Redesigning a nanobody against a bacterial BrnT family toxin

The starting design was a nanobody that sat across the strands, loops and helices of a bacterial BrnT family toxin. Every structure and binding effect here was computed, not measured.

Target sequence: MVYTKNKSFSFEWDNLKSEKNLKKHGVSFELAMTVFDDPWAWITTDEKHSTVTEVREWIVGLSDNGVLVVVFTKRLHGKVYRIISARAASRRERRIYEDFKKLSF

Starting nanobody: QLQLVESGGGLVQAGGSLRLSCTASGRTDQMGWFRQGPGKEREFVALILLSIGKTYYADSVKGRFTISRDNAKNTLYLQMNSLKSEDTAVYYCAAAYFDPDDETMDVYWGKGTRVTVSS

This is the structural model for those sequences.
């Protein structure tokens, strides 16, 4: 079984954005946090939606309820991850995730 | 085109240690080590999610191998301790990059470095 290191960071979010995200996408930010424990998650920078002061990243991985795409940014030198949005992965994104996971097994 | 250059392989006696290195020529999002033993399929060894620094290991190497990264040198390491004959394999560095605008995943592989563990 894959070994997972204890997390050394915490999560934060805007409560109003979390409520809006749940209504719009059916995904709570509490659920979104669980993607960060997926050993087969993949992460990339969203350069199109990043600014000089806020680098946005995608993490795509298996949550406690399906594969999600979670947008986050790092704060306090990587000690805090701010969740910006979360949604179910598209069919294509799920396929990419599963194909990447096959390379790892 | 991203290039991955591995080094550090060699012949070692069982119980010994080796440290593998892999230097990447450009941006990567995830990096890892895989291996292929004689007559076997390639198998996962260790992975690091570079952005958040989380590490993962195959059960067969847990407690013996440690993956790490030197960001300044853009270099991935695999410290292999308590080596066993079953660890004999060609070790491959792998890196992945996902472009969210194109929705494409590119995976790159090094040429491999041979590790032989003698009894």

With each chain numbered sequentially, the binder's Asp29, Gln30 and Phe98 hydrogen bonded to the target strand carrying Trp42, Ile43 and Thr44. The binder's Leu49, Ser51 and Ile52 gathered around target Ile43, while its Phe44, Leu47 and Tyr56 met the preceding loop. Along a target helix, binder Glu103 paired with Arg92, and binder Met105 lay against Ile96 and Phe100. Each mutant carried substitutions in the binder and was built from and compared with the incumbent, the best design so far.

Leucine 47 to phenylalanine and leucine 49 to asparagine: predicted binding deteriorated. Leu47 had rested on target Trp40, and Leu49 on target Ala41 and Ile43. The mutant could not be placed reliably. A polar amide may have suited that hydrophobic patch poorly, though the larger ring at 47 could also have been responsible.

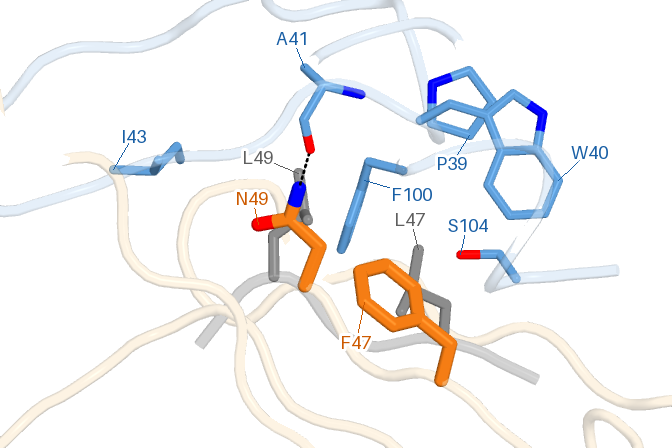
Leucine 49 to asparagine and leucine 47 to phenylalanine near target Trp40, Ala41 and Ile43, with old side chains gray, new ones orange and target residues blue. In every panel, a dashed line is a polar contact in that particular model; the discussion ignores those that don't recur across predictions.

Predicted affinity for the mutant with glutamine 30 to methionine and threonine 55 to glutamate went down. Gln30 had touched target Trp42 and hydrogen bonded to the Ile43 backbone, whereas binder Thr55 had no lasting contact. No dependable pose emerged, but losing the glutamine amide was a plausible cost.

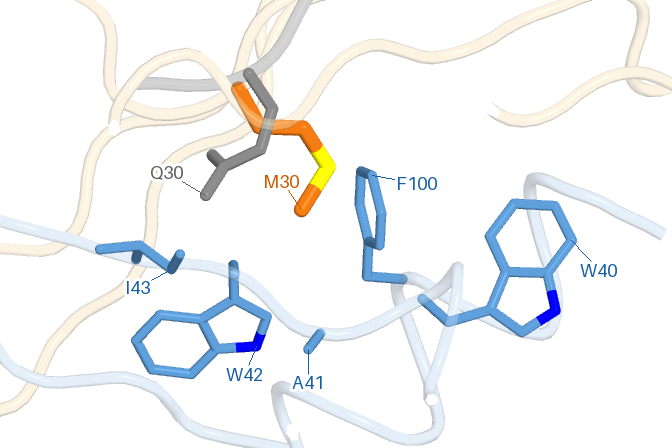
Glutamine 30 to methionine beside target Trp42, Ile43 and Phe100.

Serine 51 to tyrosine, isoleucine 52 to arginine and aspartate 101 to tyrosine were modeled together and appeared to impair binding. Ser51 had hydrogen bonded to target Glu57 and Lys74, and Ile52 had nestled among target Ile43, Phe72 and Tyr81. Asp101 had only grazed target Lys48. The new pose was uncertain, perhaps because bulk and charge had entered a snug site.

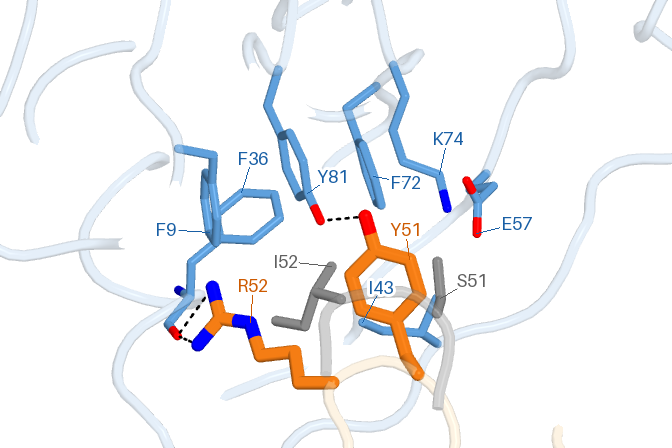
Serine 51 to tyrosine and isoleucine 52 to arginine among target Ile43, Glu57, Lys74 and Tyr81.

With aspartate 29 to tyrosine, the binder was expected to bind less tightly. The aspartate had lain against target Ile43 and Thr44, hydrogen bonding to the latter. The mutant found no convincing position, suggesting that a large ring could not replace a short polar group along this strand.

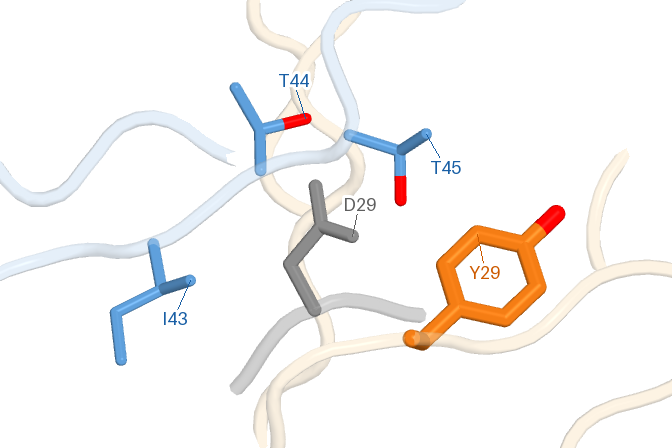
Aspartate 29 to tyrosine, laid onto the earlier design's pose, with target Ile43, Thr44 and Thr45.

Leucine 49 to methionine and aspartate 102 to leucine: predicted binding improved. Met49 touched target Pro39 and Ala41, where leucine had touched Ala41 and Ile43. Asp102 had only brushed target Arg92, but Leu102 hydrogen bonded to it through its own backbone. Elsewhere, binder Gln30 gained target Phe100 and binder Tyr56 lost target Asp38. Either methionine's flexibility or a better seated loop could have helped, and both substitutions were carried forward.

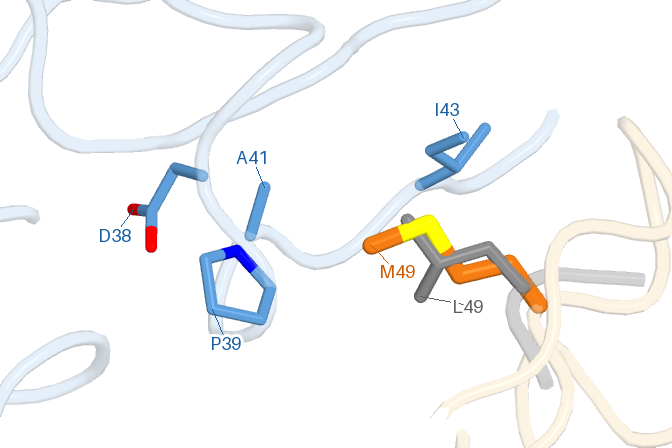
Leucine 49 to methionine beside target Pro39, Ala41 and Ile43.

Predicted affinity for the mutant with serine 51 to tryptophan and tyrosine 56 to leucine fell steeply. Tyr56 had leaned on target Pro39, and Ser51 had bonded to target Glu57 and Lys74. The complex could not be modeled with confidence. Crowding at 51 was again a reasonable suspect, although neither substitution was tried alone.

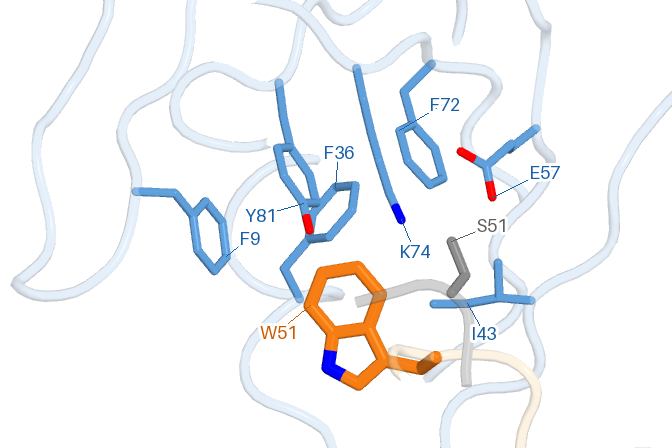
Serine 51 to tryptophan among target Ile43, Glu57 and Lys74.

Isoleucine 52 to tyrosine, tyrosine 56 to glutamate and aspartate 101 to glycine were modeled next and appeared to impair binding severely. In the incumbent, Ile52 touched target Ile43 and Tyr81, Tyr56 touched target Pro39, and Asp101 now formed a salt bridge with target Lys48. Glycine could not supply that charge, but with no trustworthy pose the cause remained open.

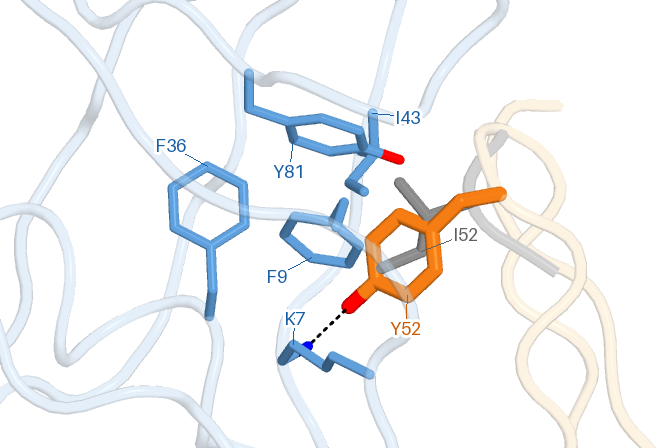
Isoleucine 52 to tyrosine near target Phe36, Ile43 and Tyr81.

With aspartate 29 to phenylalanine, isoleucine 52 to valine and tyrosine 56 to leucine, the binder was expected to bind far less tightly. The substitutions removed a polar group beside target Thr44 and shortened the side chains facing target Tyr81 and Pro39. Placement was unreliable, as it had been with the earlier aromatic residue at 29.

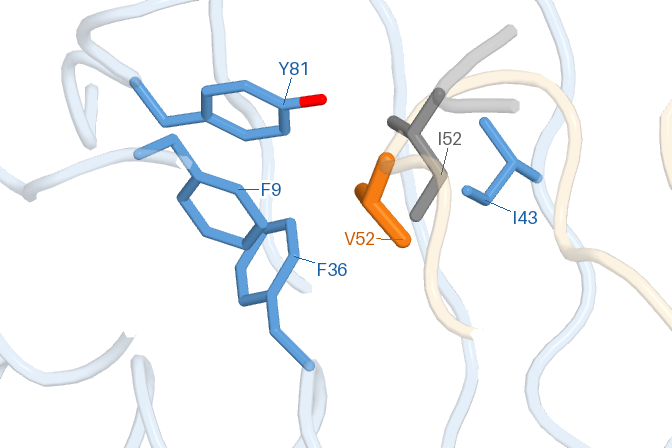
Isoleucine 52 to valine near target Ile43 and Tyr81.

Glutamate 103 to aspartate: predicted binding deteriorated sharply. Glu103 had held target Arg92 through packing, a salt bridge and a backbone hydrogen bond, while lying near the like charge of target Glu93. The mutant had no clear pose. Aspartate may have lacked the reach to lie along Arg92 while keeping the unfavorable charge near Glu93.

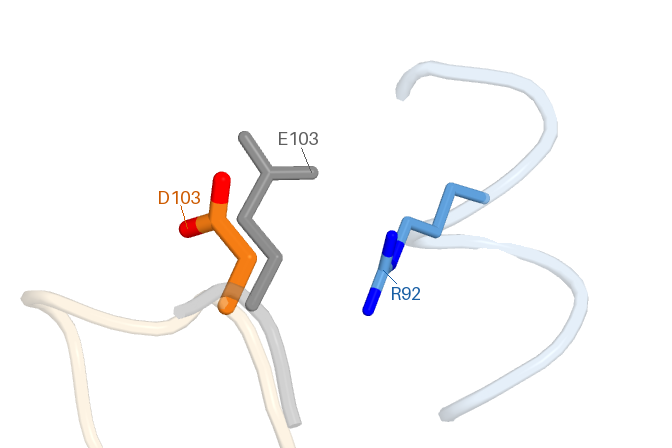
Glutamate 103 to aspartate, laid onto the earlier design's pose, with target Arg92.

Predicted affinity for the glutamate 103 to glutamine mutant went up. Gln103 gave up the salt bridge but kept the packing and backbone hydrogen bond with target Arg92, and it now touched and hydrogen bonded to target Glu93. A neutral amide of the same length apparently turned a repelling neighbor into a partner. This mutant became the incumbent.

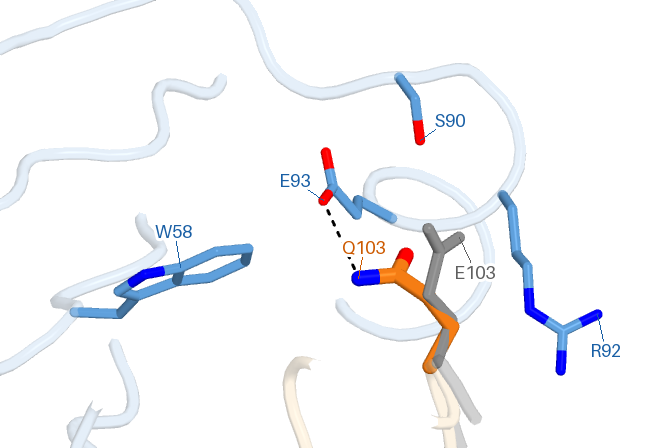
Glutamate 103 to glutamine beside target Arg92 and Glu93.

When proline 100 to threonine was modeled, it appeared to impair binding. The incumbent's Pro100 sat against target Thr44 and Trp58, and threonine kept only Trp58. The proline ring probably offered both a packing surface and a stiffer loop.

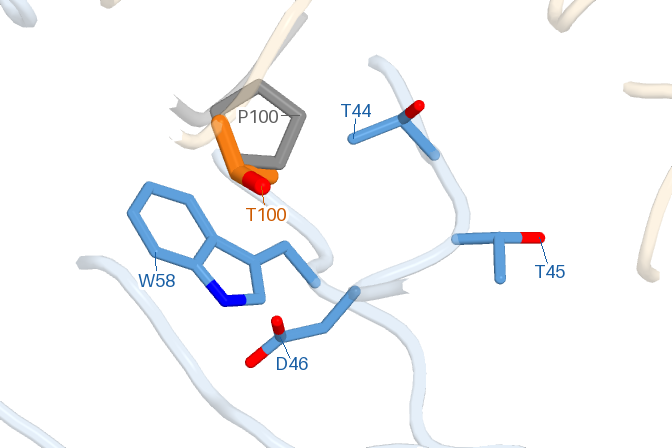
Proline 100 to threonine beside target Thr44 and Trp58.

With threonine 55 to tyrosine and tyrosine 56 to phenylalanine, the binder was expected to bind much less tightly. Thr55 had no regular partner, and Tyr56 had rested on target Pro39. No reliable pose was found, and the old contacts did not explain so large a loss.

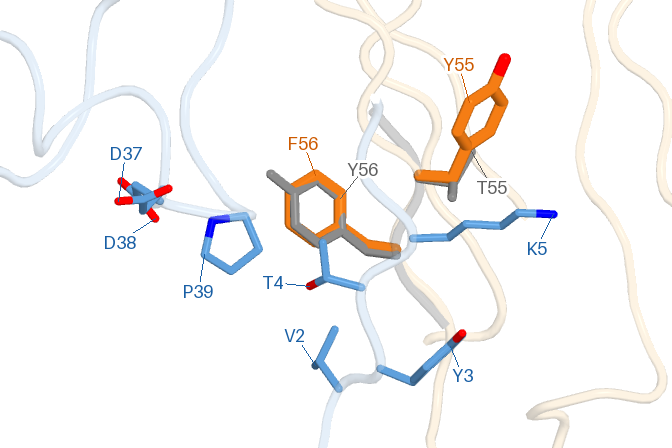
Tyrosine 56 to phenylalanine and threonine 55 to tyrosine near target Asp37, Asp38 and Pro39.

Threonine 55 to asparagine and alanine 96 to isoleucine: predicted binding held about steady. Position 55 still had no steady partner, and Ile96 touched target Phe100 as alanine had. The binder's Leu47 and Phe98 gained target Phe100, and its Met105 gained target Asp99, but some packing on target Trp42, Ile43 and Trp58 disappeared. Gains and losses seemed to cancel, and the incumbent stayed.

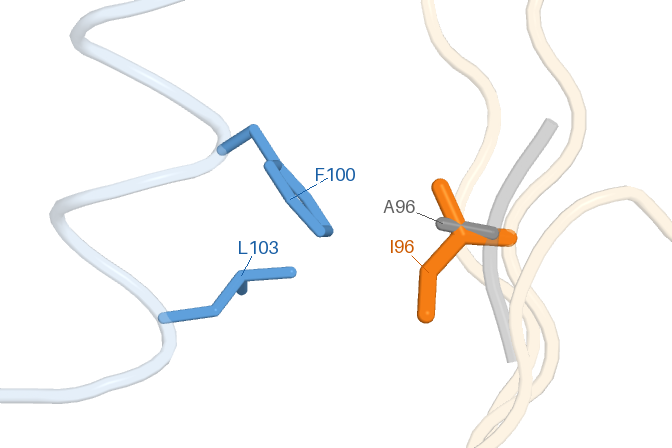
Alanine 96 to isoleucine beside target Phe100 and Leu103.

Predicted affinity for the mutant with isoleucine 52 to asparagine, glycine 53 to glutamate and lysine 54 to glutamate dropped greatly. Ile52 had covered target Ile43 and Tyr81, Lys54 had bonded to the backbone of target Phe36, and Gly53 had no persistent contact. The pose was unresolved. Lost hydrophobic packing and new negative charge near target Asp37 were both possible causes.

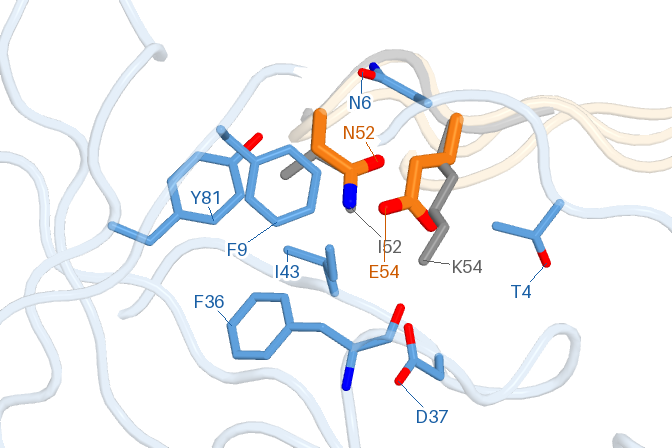
Isoleucine 52 to asparagine and lysine 54 to glutamate, laid onto the earlier design's pose, with target Phe36, Asp37, Ile43 and Tyr81.

Tyrosine 56 to leucine, alanine 96 to tyrosine and aspartate 106 to tyrosine were modeled together and appeared to enhance binding greatly. Leu56 met target Trp40 instead of Pro39, Tyr96 lay against target Phe100, and position 106 still made no consistent contact. Binder Phe44 gained target Leu103, binder Leu47 gained target Phe100, and binder Met49 traded target Pro39 for Ile43. Broader hydrophobic packing was a likely explanation, but no single substitution could take the credit, and Leu56 had also appeared in two mutants that fared far worse. All three were carried forward.

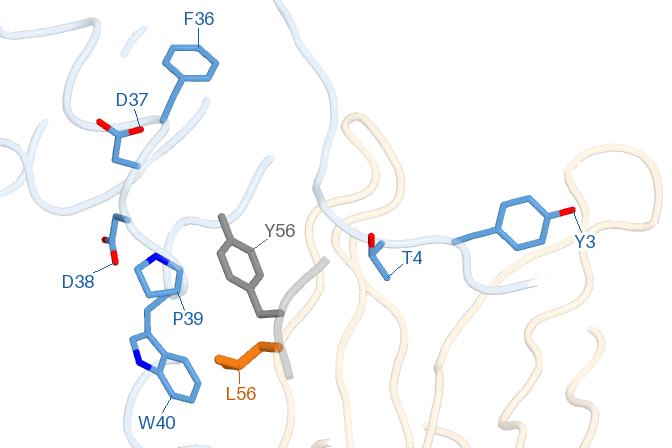
Tyrosine 56 to leucine near target Pro39 and Trp40.

With glutamine 30 to asparagine and lysine 54 to serine, the binder was expected to bind less tightly. Asn30 preserved the contacts with target Trp42 and Ile43. Ser54, however, lost target Phe36 and Pro39 and merely skimmed target Thr4, although binder Leu56 picked up Pro39. That pointed to the loss of lysine's reach, without proving it.

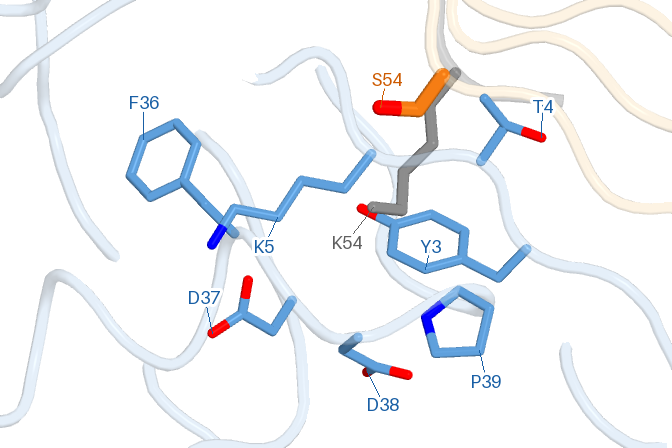
Lysine 54 to serine near target Thr4, Phe36 and Pro39.

Lysine 54 to tyrosine: predicted binding deteriorated severely. The ring still touched target Pro39, but the hydrogen bond to the Phe36 backbone vanished and the pose shifted. Binder Ser51 lost its backbone bond to target Lys74, while binder Ile52 and Met105 parted from target Tyr81 and Phe105, respectively. Lysine's amino group seemed to help anchor the whole arrangement.

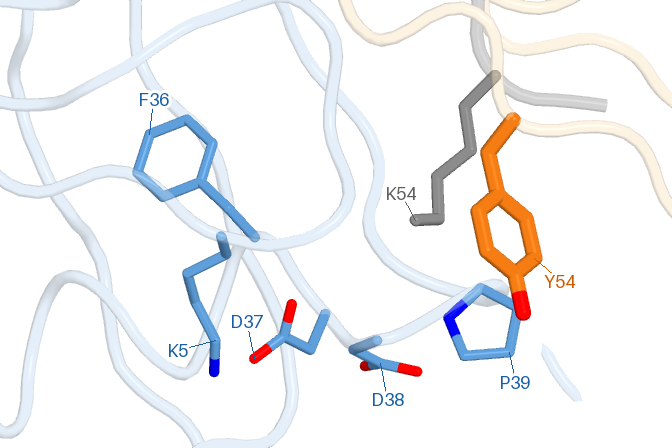
Lysine 54 to tyrosine near target Phe36, Asp37 and Pro39.

Predicted affinity for the leucine 47 to aspartate mutant went down. Leucine had touched target Phe100, whereas aspartate found no lasting partner, presumably because a charge suited that aromatic surface poorly. Nearby contacts rearranged too, with binder Gln30 leaving target Trp42 and Ile43 for Phe100.

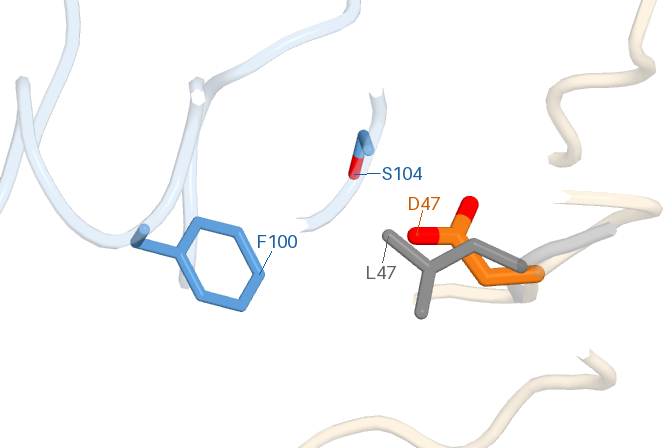
Leucine 47 to aspartate near target Phe100 and Ser104.

Proline 100 to arginine, glutamine 103 to proline and threonine 104 to glutamate were modeled together and appeared to impair binding. Arg100 kept proline's packing and added a salt bridge to target Asp46 and a hydrogen bond to the Thr45 backbone. Glu104 paired with target Arg92, which threonine had scarcely reached. Pro103 kept target Arg92 and gained Ile96 but lost Glu93, and binder Met105 and Val107 left target Phe105. The new salt bridges apparently did not repay those losses.

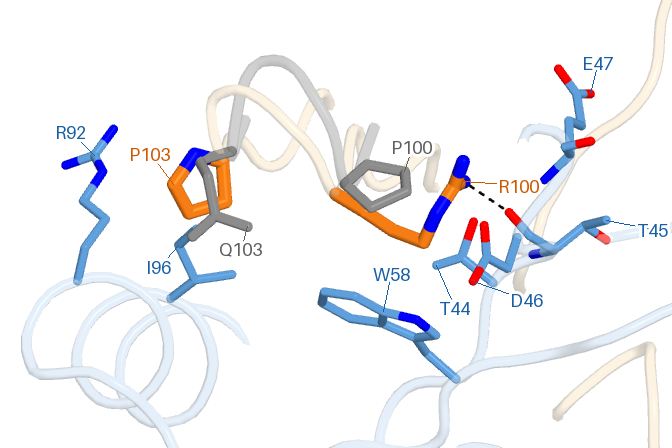
Proline 100 to arginine and glutamine 103 to proline among target Thr45, Asp46, Trp58 and Arg92.

The best design overall combined leucine 49 to methionine, tyrosine 56 to leucine, alanine 96 to tyrosine, aspartate 102 to leucine, glutamate 103 to glutamine and aspartate 106 to tyrosine. Its interface was modeled confidently, and its predicted binding was far better than that of the starting design.

Final nanobody: QLQLVESGGGLVQAGGSLRLSCTASGRTDQMGWFRQGPGKEREFVALIMLSIGKTLYADSVKGRFTISRDNAKNTLYLQMNSLKSEDTAVYYCAAYYFDPDLQTMYVYWGKGTRVTVSS

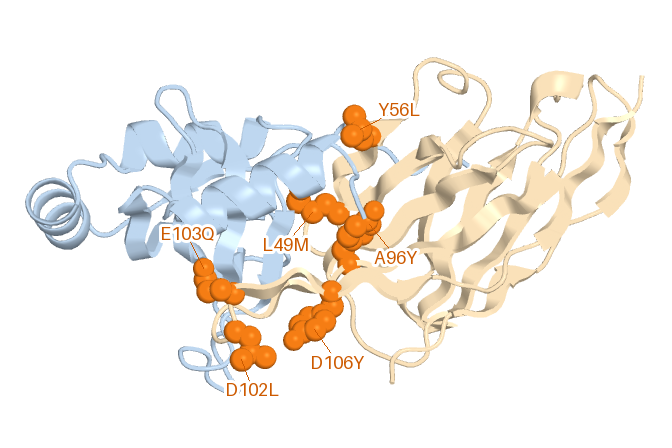
The whole final complex, with the target pale blue, the binder pale orange and side chains that differ from the start as orange spheres.

Along the target's strands, the predictions favored a binder that mixed hydrogen bonds with close packing. That meant polar Asp29 and Gln30 beside target residues 42 to 44, small Ser51 at target Glu57 and Lys74, hydrophobic Ile52 at target Ile43 and Tyr81, and the rings of Phe98 and Pro100 over target Thr44 and Trp58. They also favored the long Lys54, which reached the backbone of target Phe36.

Elsewhere, the preferred binder presented hydrophobic side chains: Met49 and Leu56 on the loop carrying target Trp40 and Ala41, and Leu47, Tyr96 and Met105 around target Phe100. Beside target Arg92 and Glu93, neutral glutamine at binder position 103 did better than either acid. The predictions argued against aromatic rings at binder positions 29 and 54, aspartate at 47 or 103, and replacing Pro100. More tentatively, since these came only in combinations, they disfavored bulk at 51 and the replacements tried for Ile52.